# Designing a nanobody against CPPED1

CPPED1 is a human serine/threonine-protein phosphatase. The site considered here combines helices and loops, offering aromatic side chains, exposed backbone and charged residues.

Target sequence: MSAAEAGGVFHRARGRTLAAFPAEKESEWKGPFYFILGADPQFGLIKAWSTGDCDNGGDEWEQEIRLTEQAVQAINKLNPKPKFFVLCGDLIHAMPGKPWRTEQTEDLKRVLRAVDRAIPLVLVSGNHDIGNTPTAETVEEFCRTWGDDYFSFWVGGVLFLVLNSQFYENPSKCPSLKQAQDQWLDEQLSIARQRHCQHAIVFQHIPLFLESIDEDDDYYFNLSKSTRKKLADKFIHAGVKVVFSGHYHRNAGGTYQNLDMVVSSAIGCQLGRDPHGLRVVVVTAEKIVHRYYSLDELSEKGIEDDLMDLIKKK

Starting nanobody sequence: QVQLQESGGGLVQPGGSLRLSCAASGFTFDSYWMSWVRQAPGEGREWVSSISQDSSEKYYADSVKGRFTIARDNVKNTLYLLMDSLKSDDTAVYYCARLYWGYRSFDYWGQGTQVTVSS

This is the structural model for those sequences.
Amino acid sequence: MSAAEAGGVFHRARGRTLAAFPAEKESEWKGPFYFILGADPQFGLIKAWSTGDCDNGGDEWEQEIRLTEQAVQAINKLNPKPKFFVLCGDLIHAMPGKPWRTEQTEDLKRVLRAVDRAIPLVLVSGNHDIGNTPTAETVEEFCRTWGDDYFSFWVGGVLFLVLNSQFYENPSKCPSLKQAQDQWLDEQLSIARQRHCQHAIVFQHIPLFLESIDEDDDYYFNLSKSTRKKLADKFIHAGVKVVFSGHYHRNAGGTYQNLDMVVSSAIGCQLGRDPHGLRVVVVTAEKIVHRYYSLDELSEKGIEDDLMDLIKKK
Amino acid sequence: QVQLQESGGGLVQPGGSLRLSCAASGFTFDSYWMSWVRQAPGEGREWVSSISQDSSEKYYADSVKGRFTIARDNVKNTLYLLMDSLKSDDTAVYYCARLYWGYRSFDYWGQGTQVTVSS
Repeated sequence: MSAAEAGGVFHRARGRTLAAFPAEKESEWKGPFYFILGADPQFGLIKAWSTGDCDNGGDEWEQEIRLTEQAVQAINKLNPKPKFFVLCGDLIHAMPGKPWRTEQTEDLKRVLRAVDRAIPLVLVSGNHDIGNTPTAETVEEFCRTWGDDYFSFWVGGVLFLVLNSQFYENPSKCPSLKQAQDQWLDEQLSIARQRHCQHAIVFQHIPLFLESIDEDDDYYFNLSKSTRKKLADKFIHAGVKVVFSGHYHRNAGGTYQNLDMVVSSAIGCQLGRDPHGLRVVVVTAEKIVHRYYSLDELSEKGIEDDLMDLIKKK
Repeated sequence: QVQLQESGGGLVQPGGSLRLSCAASGFTFDSYWMSWVRQAPGEGREWVSSISQDSSEKYYADSVKGRFTIARDNVKNTLYLLMDSLKSDDTAVYYCARLYWGYRSFDYWGQGTQVTVSS
């Protein structure tokens, strides 16, 4: 066992799967259960944004370290333990080739090592992790650093799909990689329909939409109208109930037919008025219930009784 | 139209204090982070301080930490910079600026107010 394997917790997904949840043990309904979703720790953004230099700034991230440590401590106190902790993209601020990227990466790895060993990490790629226009090289770097950029796993009869949403924003320098994800996604969605899974859930960094499927294109915070409609229709046809995203640094979302788009606010820099926080997501046989908590609320008071009752239901 | 109007500058002795104000109009003030940026004669612009929409986040350049305080009043649509323990190096034109994510930087600026610290 190499030293990297002993301390290398960040190559979690391989072979388009997550070894923490072997499919043969997770294919049958075993809920209720819950998981924690965070987004956009984005080490460096607060300084870069504050100084108005998002492309070259971000030489300090002590605040993001403290916020992410607070998040980890809040998660570690939870009882019963969540099934996993998902970070829904923009792990660090510095894009490929930008200053401070290595240092931000190493500090985030150090902070995430403090997550309770019994709580698997699920890492979603964001545009800052892969670049706004990904290439084979930037995708390969992400995969070496954090694990696969897209993969699926099962928990208690629920299929989870993790997508590299940057391929839907700008695949121009990696069209064959997008084609590979599209083929893989069609296969996973076919499995979701055929296996009568209890639920199917998608994680991707870029939201399909912020309020409504018919909203105007934002050209950064949502996917284009044609792209988001195509994806949403595929998801609905396969029985996907909800998509969770970050990227917007604000809570947002809406419903299109029977598909919920849930945009979760940031652990790191806030672009709106939401507190720094995490989302508690409870999965029951009938429904998926979620609530955003500030880090202070979660640390001090834990999960509210109505959600805890759902988690502990006989 | 977006308008930002600074006031409160002047001549002050080292160790003195000033309060700068920036009146904002033409946009939803409480939806934006706001900043102070200064420019000394012959120098580039230097970021001084930024504040989030609801004042929950406040950030300062190292050169001004502990001496300057940023604040905002979202009822009056006004941004403030309280400047204490002023030094000659603080002599500059001080600009109020709006941060806009679509631009990833400052998209609107005021005309500035002169602060002069001289012994």

All structures and binding effects described here are computed, not measured. Residues are numbered sequentially along each chain, not by an antibody scheme. Each variant is made from, and compared with, the best design so far, called the parent. Mutations are always in the binder, whose recognition loops are CDR1, CDR2 and CDR3.

## The middle of CDR3

Q: Binder Tyr103 has no lasting contact with the target. What does mutating tyrosine 103 to serine do to affinity?

A: It raises predicted affinity, and this variant becomes the parent. Ser103 makes no lasting contact either, and binder Ser105 stops packing against target Gly52, so the contacts do not explain the gain.

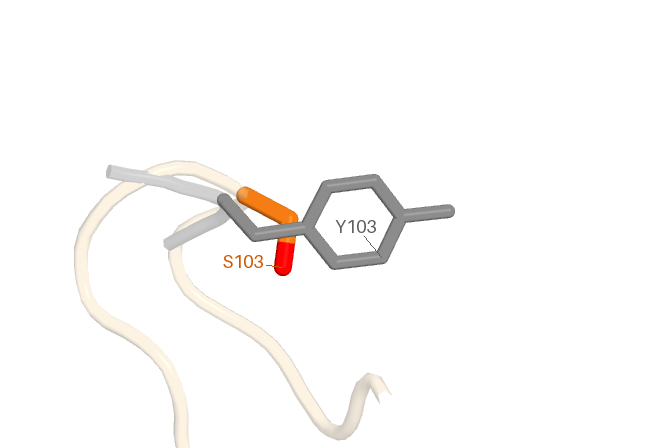
Tyrosine 103 to serine, with the old side chain gray and the new one orange; target residues, blue in close-ups, are too distant to appear. Each close-up shows one of several predicted models, with close polar atoms joined by dashes; only those that persist from model to model count as bonds in the text.

Q: Binder Trp101 rests against target Leu45, Trp49, Tyr220, Phe221 and Leu271, while binder Gly102 and Ser103 have no regular partners. Is combining tryptophan 101 to tyrosine, glycine 102 to tryptophan and serine 103 to glycine positive, negative or null for affinity?

A: Strongly negative, by prediction, so the parent stays. The variant has no reliable modelled placement on the target. Rearranging bulky and flexible residues may distort the loop, but no single mutation can be blamed.

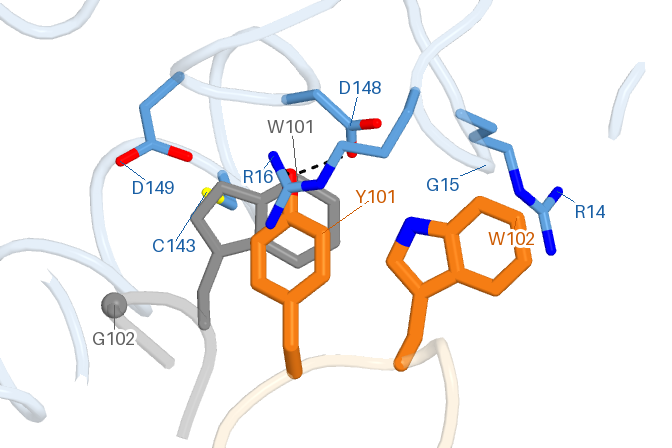
Tryptophan 101 to tyrosine and glycine 102 to tryptophan, with the parent overlaid on the new pose near target Arg14, Arg16, Asp148 and Asp149.

## CDR2 and CDR3 together

Q: Binder Glu57 hydrogen-bonds to target His276, and binder Trp101 occupies its hydrophobic patch. Does pairing glutamate 57 to tyrosine with tryptophan 101 to tyrosine sacrifice binding strength?

A: Yes, predicted strength falls, and the pair is dropped. Tyr57 keeps the hydrogen bond and lies against target Gln63 and His276. Tyr101 retains the patch and hydrogen-bonds to target His128 and Tyr220.

However, backbone hydrogen bonds disappear between binder Asp30 and target Arg273, and between binder Gln53 and target Leu271. These losses or the smaller ring at 101 may outweigh the added contacts.

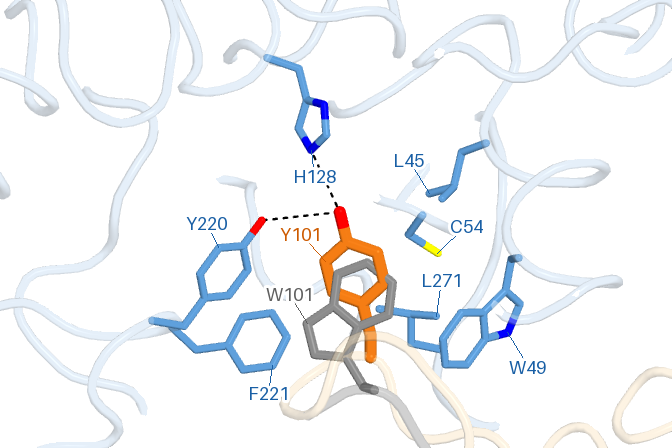
Tryptophan 101 to tyrosine among target Leu45, Trp49, His128, Tyr220, Phe221 and Leu271.

Q: Binder Ser105 hydrogen-bonds to the backbone of target Gly52, and binder Glu57 to target His276. Does serine 105 to isoleucine with glutamate 57 to tyrosine cost anything in binding?

A: Yes, modelled binding weakens, and the parent stays. Tyr57 hydrogen-bonds to target Arg66 and His276, while Ile105 touches target Trp49 and Gly52 without serine's hydrogen bond. Losing the hydroxyl may matter, although the backbone bonds involving binder Asp30 and Gln53 also vanish again.

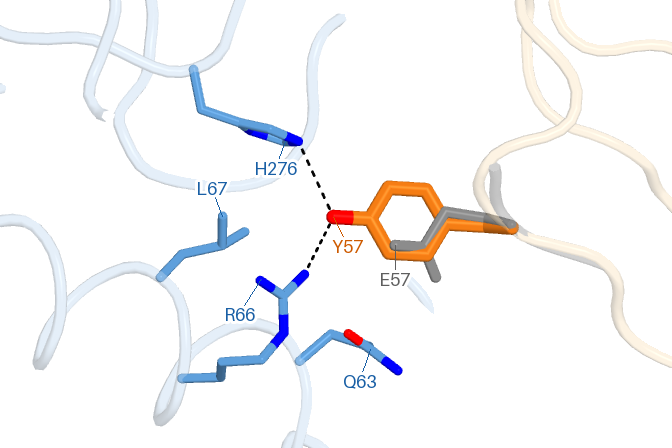
Glutamate 57 to tyrosine, with the parent overlaid on the new pose beside target Gln63, Arg66, Leu67 and His276.

## Around target Arg273

Q: Binder Ser31, in CDR1, has no consistent target partner. What does serine 31 to aspartate do to affinity?

A: It raises predicted affinity slightly and is carried forward. Asp31 forms a salt bridge with target Arg273, which already pairs with binder Asp30. More negative charge beside this arginine probably accounts for the small gain.

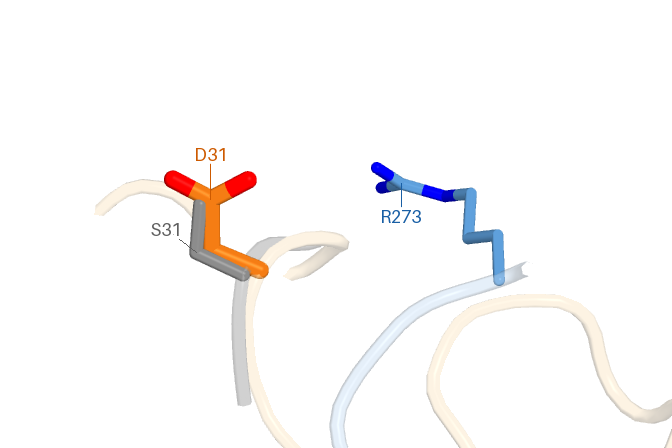
Serine 31 to aspartate beside target Arg273.

Q: In CDR2, Asp54 grazes target Arg273, Ser55 and Ser56 make no lasting contact, and Glu57 bonds to target His276. How does the combination of aspartate 54 to lysine, serine 55 to glycine, serine 56 to glutamate and glutamate 57 to tyrosine rate for affinity?

A: Null, most likely: the prediction hardly moves, and the parent stays. Lys54 still only grazes the arginine, Gly55 and Glu56 find no partners, and Tyr57 adds packing against target Gln63. That may offset the renewed loss of the backbone bonds involving binder Asp30 and Gln53.

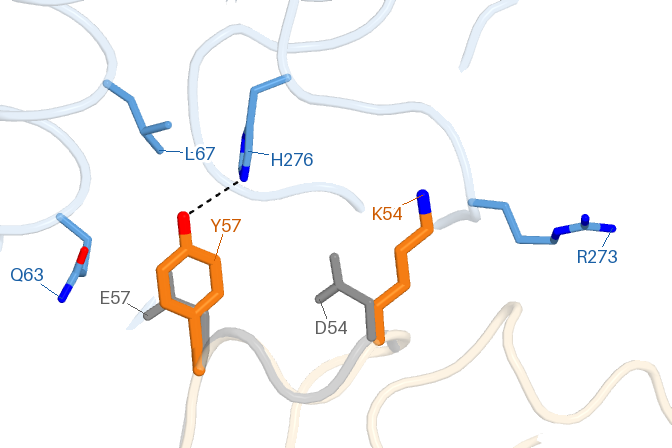
Glutamate 57 to tyrosine and aspartate 54 to lysine, with the parent overlaid on the new pose near target Gln63, Leu67, Arg273 and His276.

## The aromatic patch and its surroundings

Q: Binder Arg104 lies against target Cys54 and Tyr220. Does arginine 104 to tryptophan sacrifice binding strength?

A: Yes, computed strength drops, and arginine stays. Trp104 reaches further, adding target Leu45, Trp49, Phe221 and Leu271, while binder Trp101 loses contact with target Leu45 and Trp49. A flexible, charged side chain may suit this position better than another bulky ring.

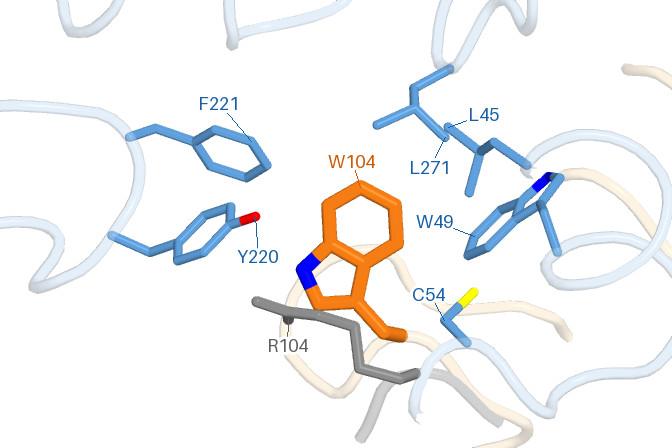
Arginine 104 to tryptophan among target Leu45, Trp49, Cys54, Tyr220, Phe221 and Leu271.

Q: Binder Glu57 and Ser105 touch and hydrogen-bond to target His276 and Gly52, respectively. Does glutamate 57 to tyrosine with serine 105 to valine cost any binding?

A: No, predicted binding roughly holds, though the parent is retained. Tyr57 contacts target Ile46, Gln63 and His276. Val105 gives up the hydrogen bond but rests on target Trp49 and Gly52, so added packing may balance lost polar contacts.

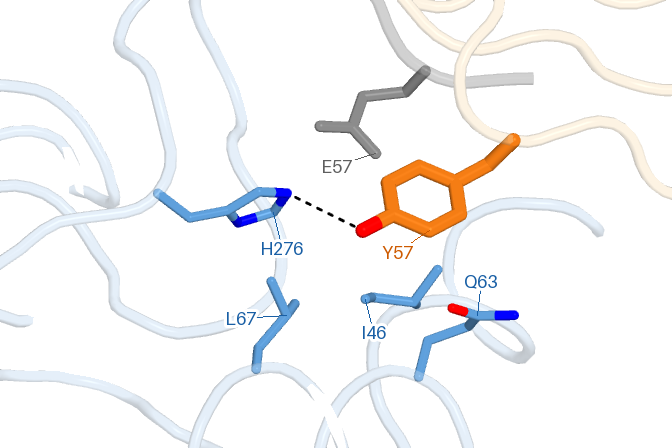
Glutamate 57 to tyrosine beside target Ile46, Gln63, Leu67 and His276.

Q: Binder Thr28 and Tyr108 lack regular partners, while Asp54, Glu57 and Ser105 meet target Arg273, His276 and Gly52 as before. What happens to affinity with threonine 28 to glutamate, aspartate 54 to lysine, glutamate 57 to tyrosine, serine 105 to threonine and tyrosine 108 to serine?

A: Predicted affinity rises, and all five mutations enter the parent. Glu28 forms a salt bridge with target Arg273, Tyr57 packs against target Gln63 and His276, and Thr105 keeps the hydrogen bond to target Gly52. Lys54 remains marginal, and Ser108 has no partner.

The added salt bridge and preserved hydroxyl are plausible contributors, but this variant isolates neither.

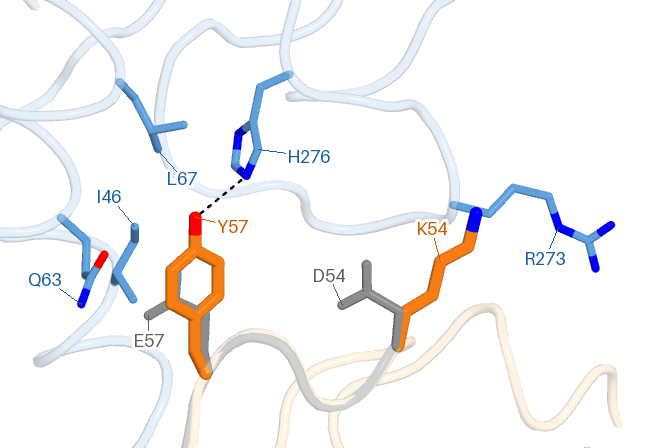
Glutamate 57 to tyrosine and aspartate 54 to lysine, with the previous parent overlaid on the new pose near target Ile46, Gln63, Arg273 and His276.

Q: Binder Trp101 now sits against target Arg250 and Leu271. Is tryptophan 101 to tyrosine, on its own, positive, negative or null?

A: Negative for predicted affinity, so tryptophan stays. Tyr101 touches target Phe221, Tyr248 and Leu271 and hydrogen-bonds to target Arg250. The larger indole ring probably provides a fit that tyrosine's polar contact cannot replace.

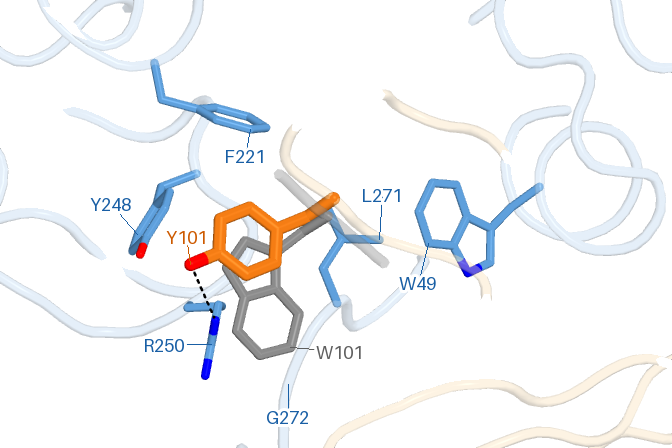
Tryptophan 101 to tyrosine among target Trp49, Phe221, Tyr248, Arg250 and Leu271.

## Loop positions at the periphery

Q: Binder Ser55 and Ser56 still have no lasting target contact. Does serine 55 to glycine with serine 56 to glutamate sacrifice binding strength?

A: No, expected strength is about the same, and the parent stays. Neither new residue engages the target, which probably explains the tolerance.

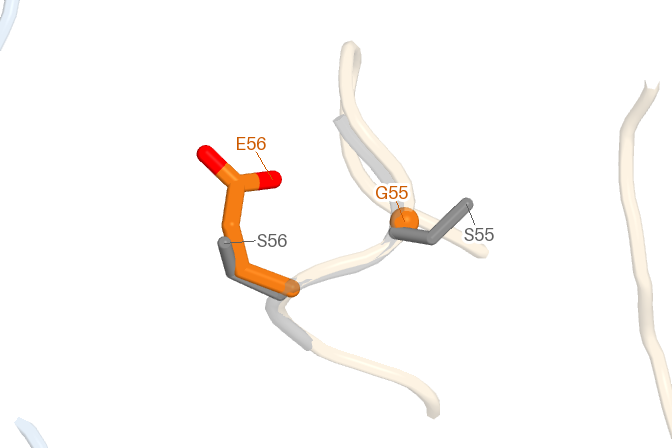
Serine 55 to glycine and serine 56 to glutamate, with no target residue near enough to show.

Q: Binder Gly102 also lacks a regular partner. Does glycine 102 to arginine cost anything in binding?

A: No, modelled binding holds about level, but the mutation is not kept. Arg102 forms a salt bridge with target Asp218, and binder Asp31 gains one with target Arg250. The cost of ordering a long side chain and stripping water from charges may cancel the benefit.

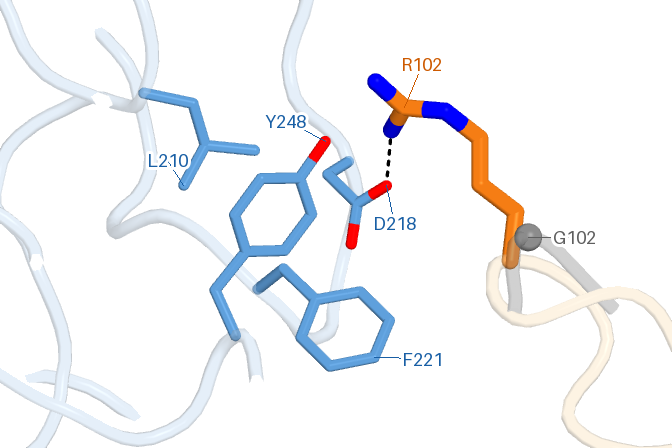
Glycine 102 to arginine near target Leu210, Asp218, Phe221 and Tyr248.

## CDR3 beside target Tyr220 and Phe221

Q: In this parent, binder Arg104 rests on target Tyr220 and Phe221. What does arginine 104 to tryptophan do to affinity here?

A: It sharply reduces predicted affinity and is discarded. Trp104 adds contacts with target Trp49, Cys54 and Leu271, while binder Leu99 loses target Ser50. Binder Trp101 keeps its partners this time, so displacing it cannot be the general explanation. Arginine's charge or flexibility may be what matters.

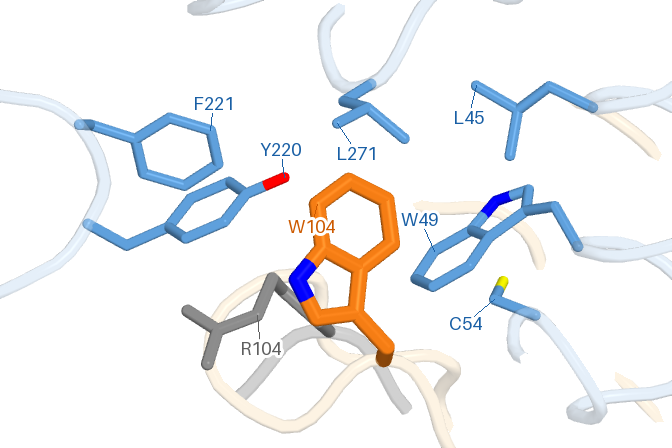
Arginine 104 to tryptophan beside target Leu45, Trp49, Cys54, Tyr220, Phe221 and Leu271.

Q: Binder Trp101 contacts target Arg250 and Leu271, and binder Arg104 contacts target Tyr220 and Phe221. How does tryptophan 101 to tyrosine with arginine 104 to tryptophan rate for affinity?

A: Strongly negative in the prediction, and the parent stays. Tyr101 hydrogen-bonds to target Arg250 and Trp104 covers the aromatic patch, but binder Glu28 and Asp30 lose their salt bridges to target Arg273. A smaller ring at 101 apparently does not rescue tryptophan at 104.

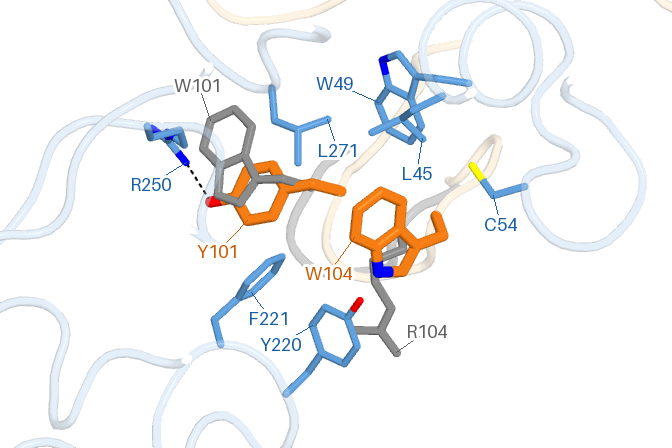
Tryptophan 101 to tyrosine and arginine 104 to tryptophan among target Trp49, Tyr220, Phe221, Arg250 and Leu271.

## The whole interface

The best design carries Glu28, Asp31, Lys54, Tyr57, Ser103, Thr105 and Ser108. It is predicted to bind far better than the starting nanobody, with a confidently modelled interface.

Final sequence: QVQLQESGGGLVQPGGSLRLSCAASGFEFDDYWMSWVRQAPGEGREWVSSISQKSSYKYYADSVKGRFTIARDNVKNTLYLLMDSLKSDDTAVYYCARLYWGSRTFDSWGQGTQVTVSS

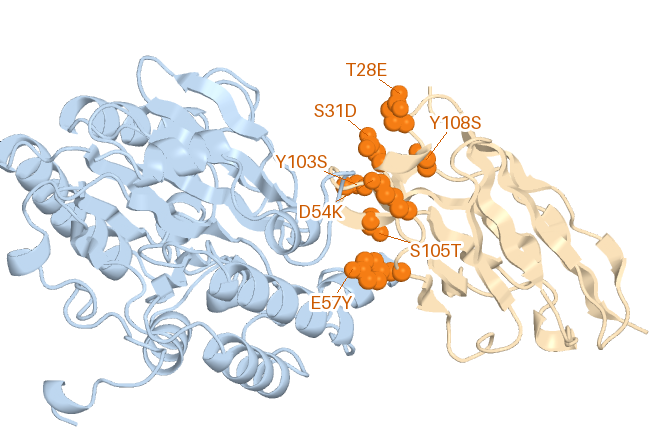
The final complex, with the target pale blue, the binder pale orange and the mutated side chains as orange spheres.

The predictions favor acidic CDR1 residues at 28, 30 and 31 around target Arg273, though only Asp31 is tested alone. In CDR3 they favor tryptophan at 101, arginine at 104 and serine over tyrosine at 103. A small hydroxyl side chain at 105 preserves the bond to target Gly52, and either glutamate or tyrosine at 57 can bond to target His276.

Binder Trp33, Trp47, Ser50, Tyr59, Leu99 and Phe106 cover the target stretch from Ile46 to Gly52, while binder Gln53 bonds to the backbone of target Gln270 and Gly272. Alternatives at these positions are untested.

The predictions argue against tyrosine at 101 and tryptophan at 104, even where these touch more of the target.